# Interface substitutions in a nanobody against a DUF2541 protein

The target is a bacterial DUF2541 family protein. Its site consists mostly of strands, where charged residues lie alongside aromatic and aliphatic ones.

Target sequence: MRAILAALVLLTLPTADWELLGTRRVSFTLDHDAIIVGAHEGGFTAIKIEVAGGNLEMYNIKVTFGNGQSFSPETRIEFRQGSWSRTIDLPGPVRIVRRVDFWYRSRLRPVRGAATVRLFGRK

Starting nanobody: QVQLVESGGGLVQAGGSLRLSCAASGYTFSIYKVGWFRQAPGKEREGVAAMFSEVNLPLYADSVKGRFTISRDKGKNTVYLQMDSLKPEDTATYYCAASLGKESDRPWDQWGQGTQVTVSS

Structure prediction before any mutation:
């Protein structure tokens, strides 16, 4: 219990486990968009995606690494408003993430700026 | 610098079928994405179906999945929308749209003038 409390203190802080890598507003009900990742320290072992302001279904996600190789998770991901994807583990060692492309449809009426996609990385 | 021309619209009874065509001419060697949108009176324009150069599978709106099929003729600059099991709710002006260039995040910036589809009950 005491070791759990020490771990809980680490978990209850707003830890830097998840670093915001980029943001993209989506404007069409059926489209492709990308988040280009700016400069940051080190690489990541996982990513996570949050969708706010609308519902999206992502059919395809492609993560492009610093060395030009890419990775696509096998399954589509459905987002309700204000929801997060599952954790998406990246293959291999710690990876520099250069961009994430996603192909999607909105499950709501088309409204300009209706949904915002945010990409997070975990070291 | 690109013209998109739709054809194949018309009046059809519910349960019927239509095939829309979108012919692209002009400077079309680098079409990144192509798709169909529709707009009914009093409603906002919505995406119906799309194909992307980097993805093998087309994407469809939930309302048309299983009934509509987008396809592309290899060797022609023509995109089709096969519409089966049509419903009165499918009545709209249908627009072909595209994005040129190699960048995957370009907006839908090429549009046709539209073709009317009317589905009577």
């Amino acid at each position: 219990m005491r070791a759990i409390l020490a771990a809980l203190v680490l978990l209850t802080l707003p830890t830097a486990d998840w670093e915001l890598l980029g943001t993209r507003r989506v404007s069409f009900t059926l489209d492709h968009d990308a988040i280009i990742v700016g400069a940051h320290e080190g690489g990541f072992t996982a990513i996570k995606i949050e969708v706010a302001g609308g519902n999206l279904e992502m059919y395809n996600i492609k993560v492009t690494f610093g060395n030009g190789q890419s990775f696509s998770p096998e399954t589509r991901i459905e987002f309700r408003q204000g929801s997060w994807s599952r954790t998406i583990d990246l293959p291999g060692p710690v990876r520099i993430v250069r961009r994430v492309d996603f192909w999607y449809r909105s499950r709501l009426r088309p409204v300009r700026g209706a949904a915002t996609v945010r990409l997070f990385g975990r070291k | 610098q690109v013209q998109l021309v739709e054809s194949g619209g018309g009046l059809v009874q519910a349960g019927g079928s239509l095939r829309l065509s979108c012919a692209a001419s002009g400077y079309t060697f680098s079409i990144y994405k192509v798709g169909w949108f529709r707009q009914a009176p009093g409603k906002e324009r919505e995406g119906v179906a799309a194909m992307f150069s980097e993805v093998n599978l087309p994407l469809y709106a939930d309302s048309v999945k299983g009934r509509f099929t987008i396809s592309r003729d290899k060797g022609k600059n023509t995109v089709y929308l096969q519409m089966d099991s049509l419903k009165p709710e499918d009545t709209a002006t249908y627009y072909c749209a595209a994005s040129l260039g190699k960048e995957s995040d370009r907006p839908w910036d090429q549009w046709g003038q539209g073709t009317q589809v009317t589905v009577s009950s």

Every structure here is predicted, and every binding outcome is inferred from those structures without measurement. Numbering is sequential along each chain.

In the starting nanobody, CDR2 residues A50, F52, V55 and L59 cover a patch that includes target L30, H32, Y59 and W103. Binder K33 (CDR1) forms a salt bridge with target D31, as binder D105 (CDR3) does with target R24. Each candidate derives from the template, the best design so far.

## Y32V and L59I

According to the model, Y32V with L59I likely has little effect on binding, so the template stays. In CDR1, valine gives up the tyrosine's hydrogen bond and packing with target H32. The equally hydrophobic isoleucine keeps leucine's contacts with target L30, Y59 and W103.

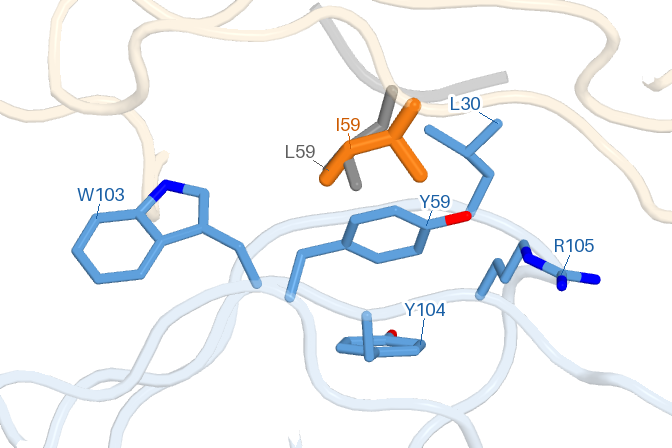
Binder L59I, with the old side chain gray and the new one orange, is shown near target L30, Y59 and W103 in blue. Throughout, dashed lines are the polar contacts of just the one model drawn; a bond that most other predictions lack is treated as absent in the text.

## K33R and S104T

The K33R/S104T variant loses predicted affinity. In the template, K33 pairs with target D31, and CDR3 residue S104 hydrogen-bonds to target R99. Both substitutions are conservative, but the variant cannot be placed reliably, leaving the cause unclear.

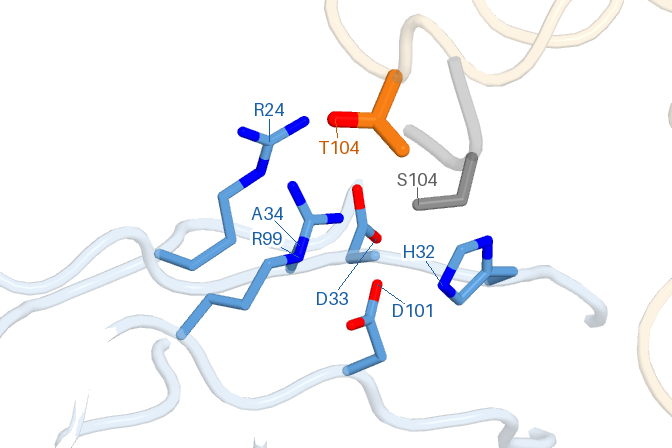
S104T is overlaid on the template's pose near target R24, H32 and R99.

## A50W and L59V

The A50W/L59V variant is expected to bind far worse. Both original residues rest against target L30, and no dependable complex emerges without them. Tryptophan may crowd a space suited to alanine, or valine may be too short for the patch.

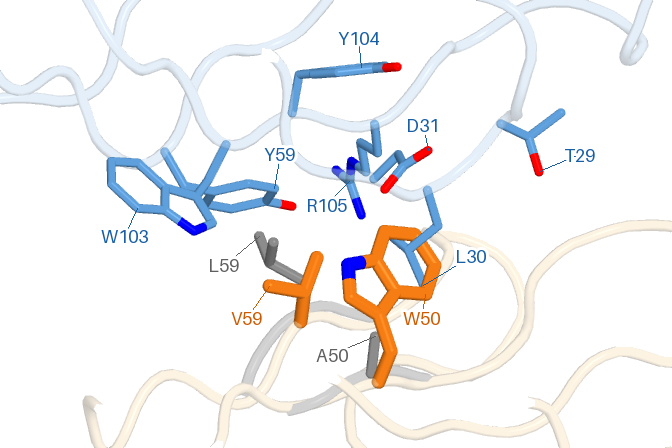
A50W and L59V are overlaid on the template's pose near target L30, Y59 and W103.

## F52S and L59I

The model suggests that F52S with L59I greatly diminishes binding, with no clear docking arrangement. Serine removes the ring lying against target D31, H32 and W103. Because L59I is tolerated in the first candidate, F52S is the likelier cause.

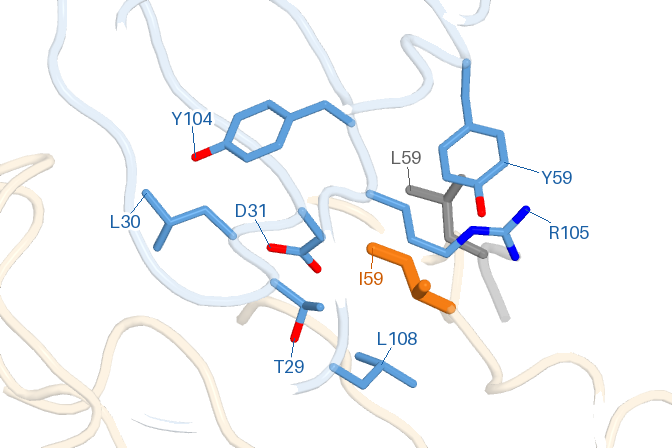
L59I is shown with target L30, Y59 and Y104.

## L59W and S104Q

The L59W/S104Q variant loses much of its predicted affinity. Both side chains grow, one facing target L30, Y59 and W103, the other target H32 and R99. Crowding is plausible, although the new contacts are too uncertain to confirm it.

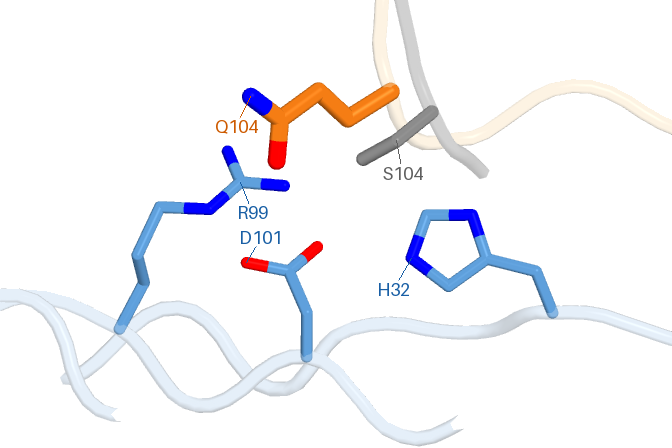
S104Q is overlaid on the template's pose near target H32, R99 and D101.

## V55I, L59I, S104T and P107R

This variant is predicted to bind the target better and becomes the template. In CDR3, where proline has no lasting contact, arginine forms salt bridges with target D31 and D33 and a hydrogen bond to the target R25 backbone, despite nearing positive target R24. Binder T104 trades the hydrogen bond to target R99 for bonds to target R24. The larger I55 additionally reaches target N60, while I59 keeps leucine's partners. The new polar network may explain the gain, but no substitution is isolated.

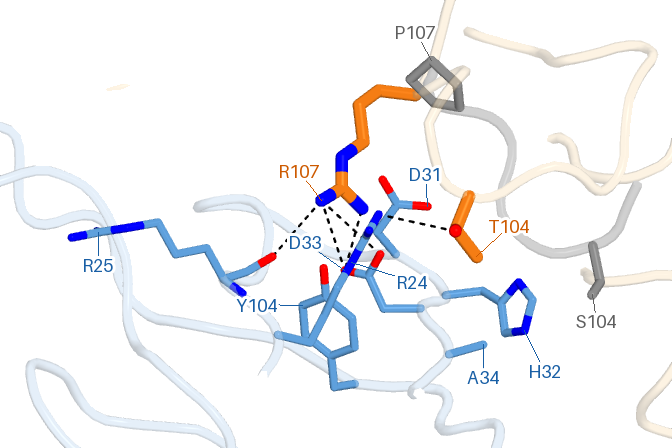
S104T and P107R are shown near target R24, D31 and D33, with the earlier binder overlaid on the new pose.

## Y32N, F52L, I59F and D105E

In the model, these substitutions likely diminish binding sharply, and the binder's position is unresolved. Binder Y32 only grazes the target, but F52 and I59 cover the hydrophobic patch and D105 pairs with target R24. Reshaping any of those three could be responsible.

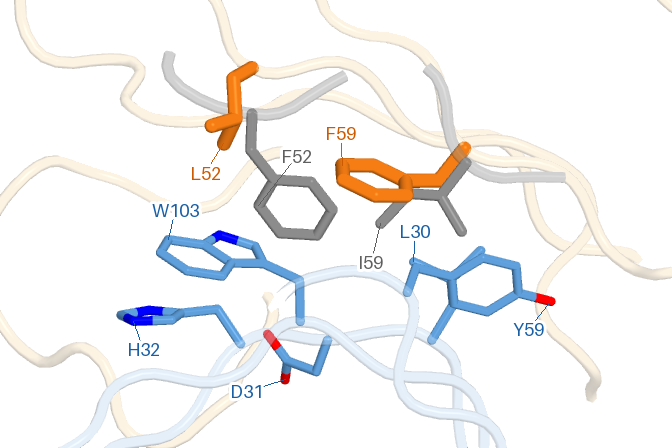
I59F and F52L are overlaid on the template's pose near target L30, H32 and W103.

## K102R and W108Y

The K102R/W108Y variant gains predicted affinity, and both CDR3 substitutions enter the template. Arginine exchanges lysine's packing against target H32 for a salt bridge with target D101, though it lies near positive target K62 and R99. Tyrosine preserves tryptophan's hydrogen bond to the target L30 backbone but loses its packing with target D31. The added bridge is a plausible contributor.

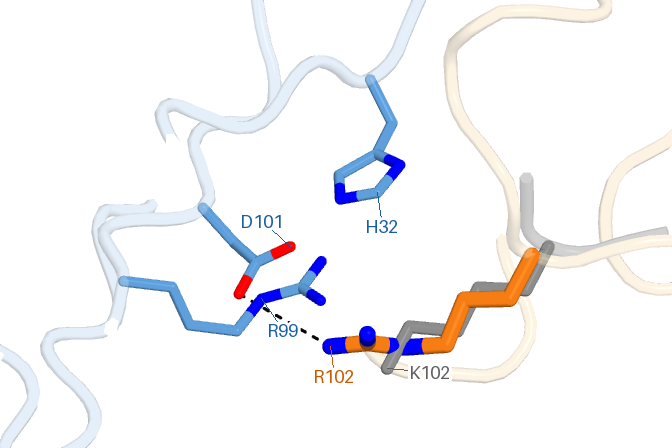
K102R is shown with target H32, R99 and D101.

## K33N and D105L

The K33N/D105L variant is predicted to bind far worse. The salt bridges to target D31 and R24 both disappear. Asparagine instead hydrogen-bonds to target H32 and leucine touches target I36, neutral contacts that apparently cannot replace the charge pairs.

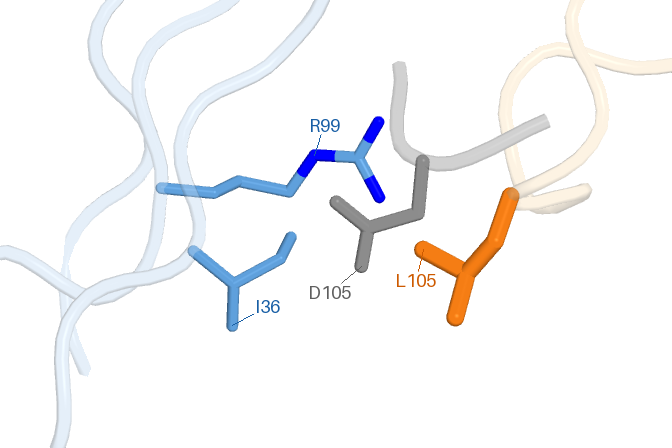
D105L is shown near target I36 and R99, with the earlier binder overlaid on the new pose.

## F52L and Y108W

The model indicates that F52L with Y108W greatly diminishes binding and gives no trustworthy complex. Tryptophan at binder position 108 is accommodated in earlier templates, so suspicion falls on leucine, which lacks phenylalanine's flat face against target H32 and W103.

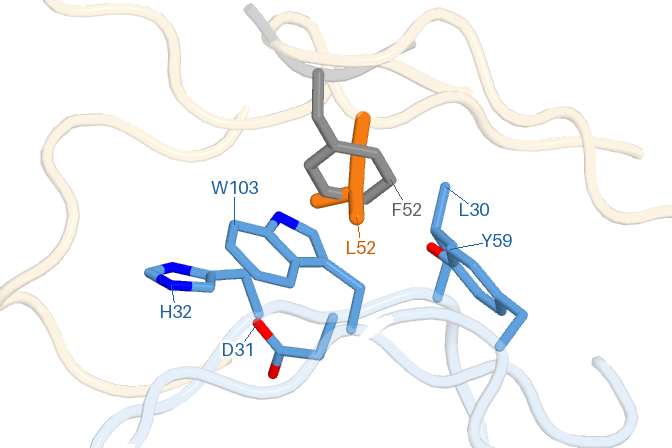
F52L is shown with target D31, H32 and W103.

## Y32G, I55L, I59L and T104S

This variant loses predicted affinity. Glycine removes the hydrogen bonds that binder Y32 makes to target H32 and W103 in this template. Serine turns from target R24 back to R99, and the binder's D105 salt bridge also goes. Both leucines stay against target W103, so the polar losses seem the likelier explanation.

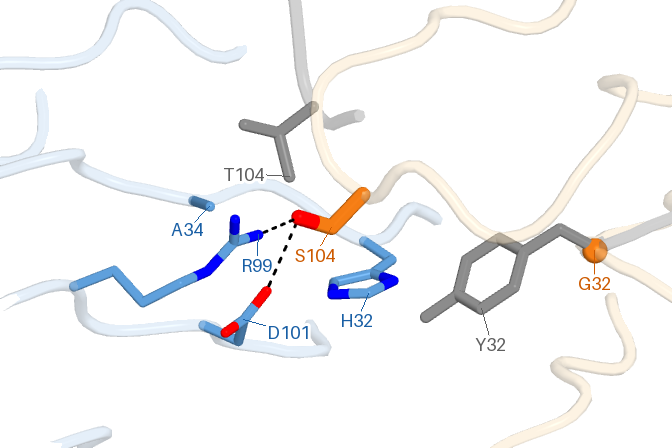
T104S and Y32G are shown near target H32 and R99, with the earlier binder overlaid on the new pose.

## F52Y and T104S

The F52Y/T104S variant is expected to bind far worse, and its placement is uncertain. Serine replaces the threonine bonded to target R24, yet other designs dock with it. Tyrosine's added hydroxyl may therefore fit poorly among target D31, H32 and W103.

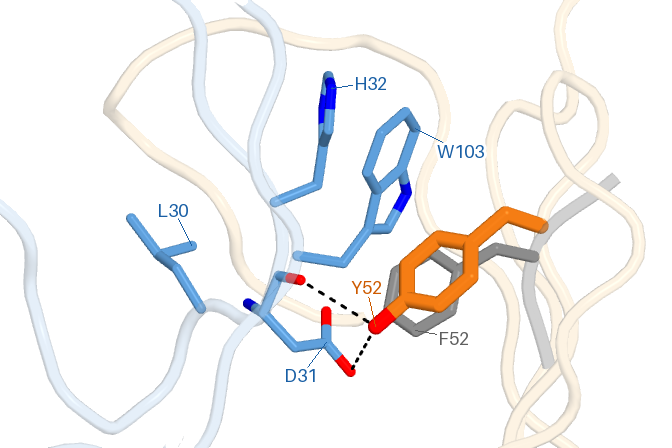
F52Y is shown with target D31, H32 and W103.

## R102S and D105S

By the model's account, R102S with D105S likely diminishes binding. The short, neutral serines give up the salt bridges to target D101 and R24, and binder T104 loses its backbone hydrogen bond with target R24. CDR3 appears to benefit from these charge pairs.

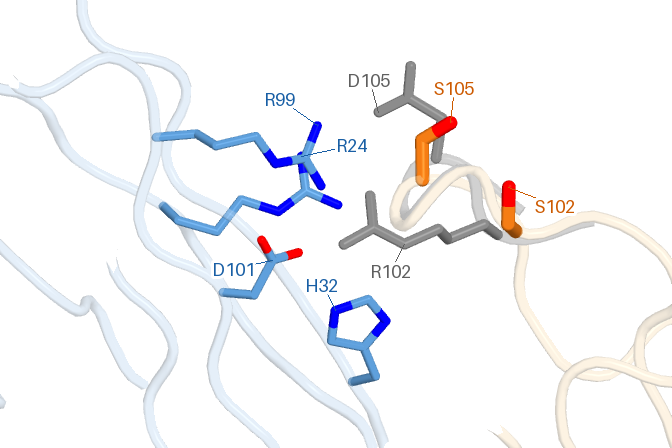
R102S and D105S are shown with target R24, R99 and D101.

## P58T and G101S

The P58T/G101S variant gains predicted affinity and becomes the template. Neither position, in CDR2 and CDR3 respectively, holds a persistent target contact before or after. Elsewhere, binder L57 now meets target Y59 and W103, and binder R107 meets target S27. Replacing proline and glycine alters backbone flexibility, so the effect may be indirect.

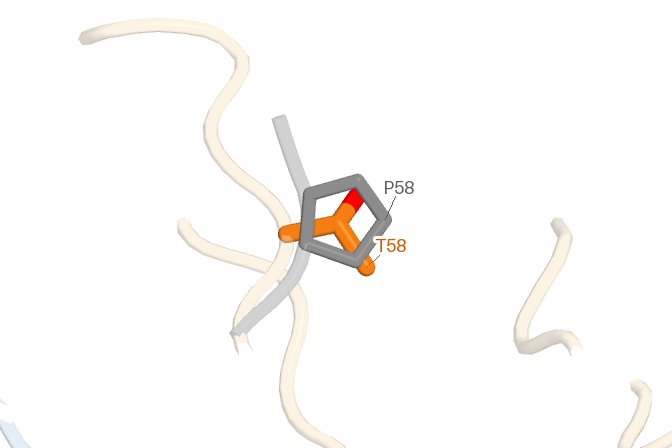
P58T is shown with no target residue close enough to draw.

## F52R and T104K

The F52R/T104K variant is predicted to bind far worse, and no reliable new contacts can be assigned. Long, positive side chains replace the ring against target W103 and the threonine bonded to target R24. Lost packing or repulsion from target R24 could contribute.

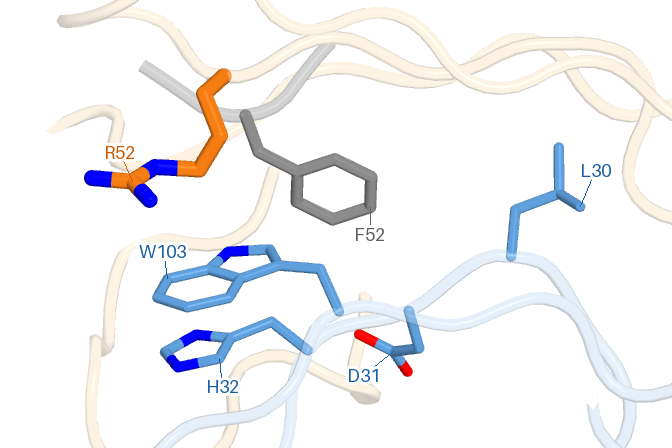
F52R is overlaid on the template's pose near target D31, H32 and W103.

## I59L and Y108W

The model suggests that I59L with Y108W diminishes binding. Leucine keeps target Y59 but loses isoleucine's contacts with target W103 and Y104. Tryptophan gains target F28 and hydrogen-bonds to target D31 instead of the L30 backbone, while binder R107 loses its bridge to target D31. The two effects cannot be separated.

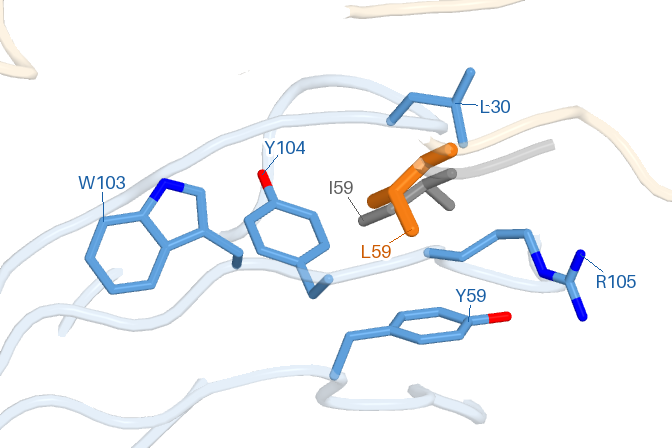
I59L is shown with target Y59, W103 and Y104.

## The final design and what the predictions favor

The best design is the template completed by P58T and G101S, which also carries V55I, L59I, K102R, S104T, P107R and W108Y. It is predicted to bind far better than the start, through a well-defined interface.

Final sequence: QVQLVESGGGLVQAGGSLRLSCAASGYTFSIYKVGWFRQAPGKEREGVAAMFSEINLTIYADSVKGRFTISRDKGKNTVYLQMDSLKPEDTATYYCAASLSRETDRRYDQWGQGTQVTVSS

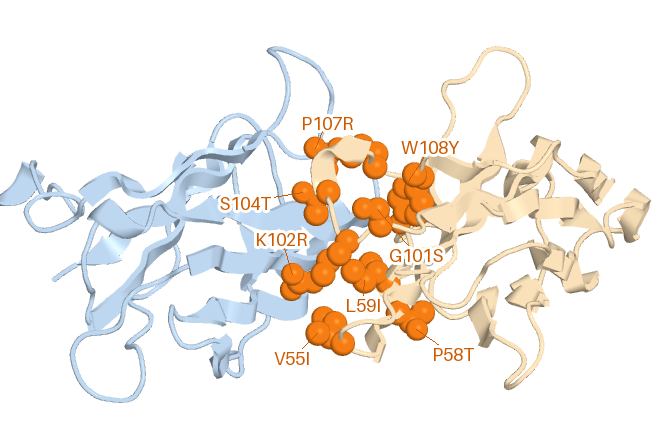
The final complex is shown with the target pale blue, the binder pale orange and side chains that differ from the start as orange spheres.

The predictions favor a hydrophobic CDR2 over target L30, H32, Y59 and W103. This means phenylalanine at binder position 52, a small residue at 50, and aliphatic side chains at 55, 57 and 59. Every candidate replacing F52 fares far worse, although each also carries other substitutions.

Around that patch, the predictions favor complementary charges: binder K33 with target D31, binder R107 with target D31 and D33, binder D105 with target R24, and binder R102 with target D101. Threonine at binder position 104 and tyrosine at 108 supply hydrogen bonds, while T58 and S101 may help through loop shape. The changes to avoid, on this computed evidence, are replacing F52, putting bulky aromatics at 50 or 59, and neutralizing the binder's salt-bridging residues.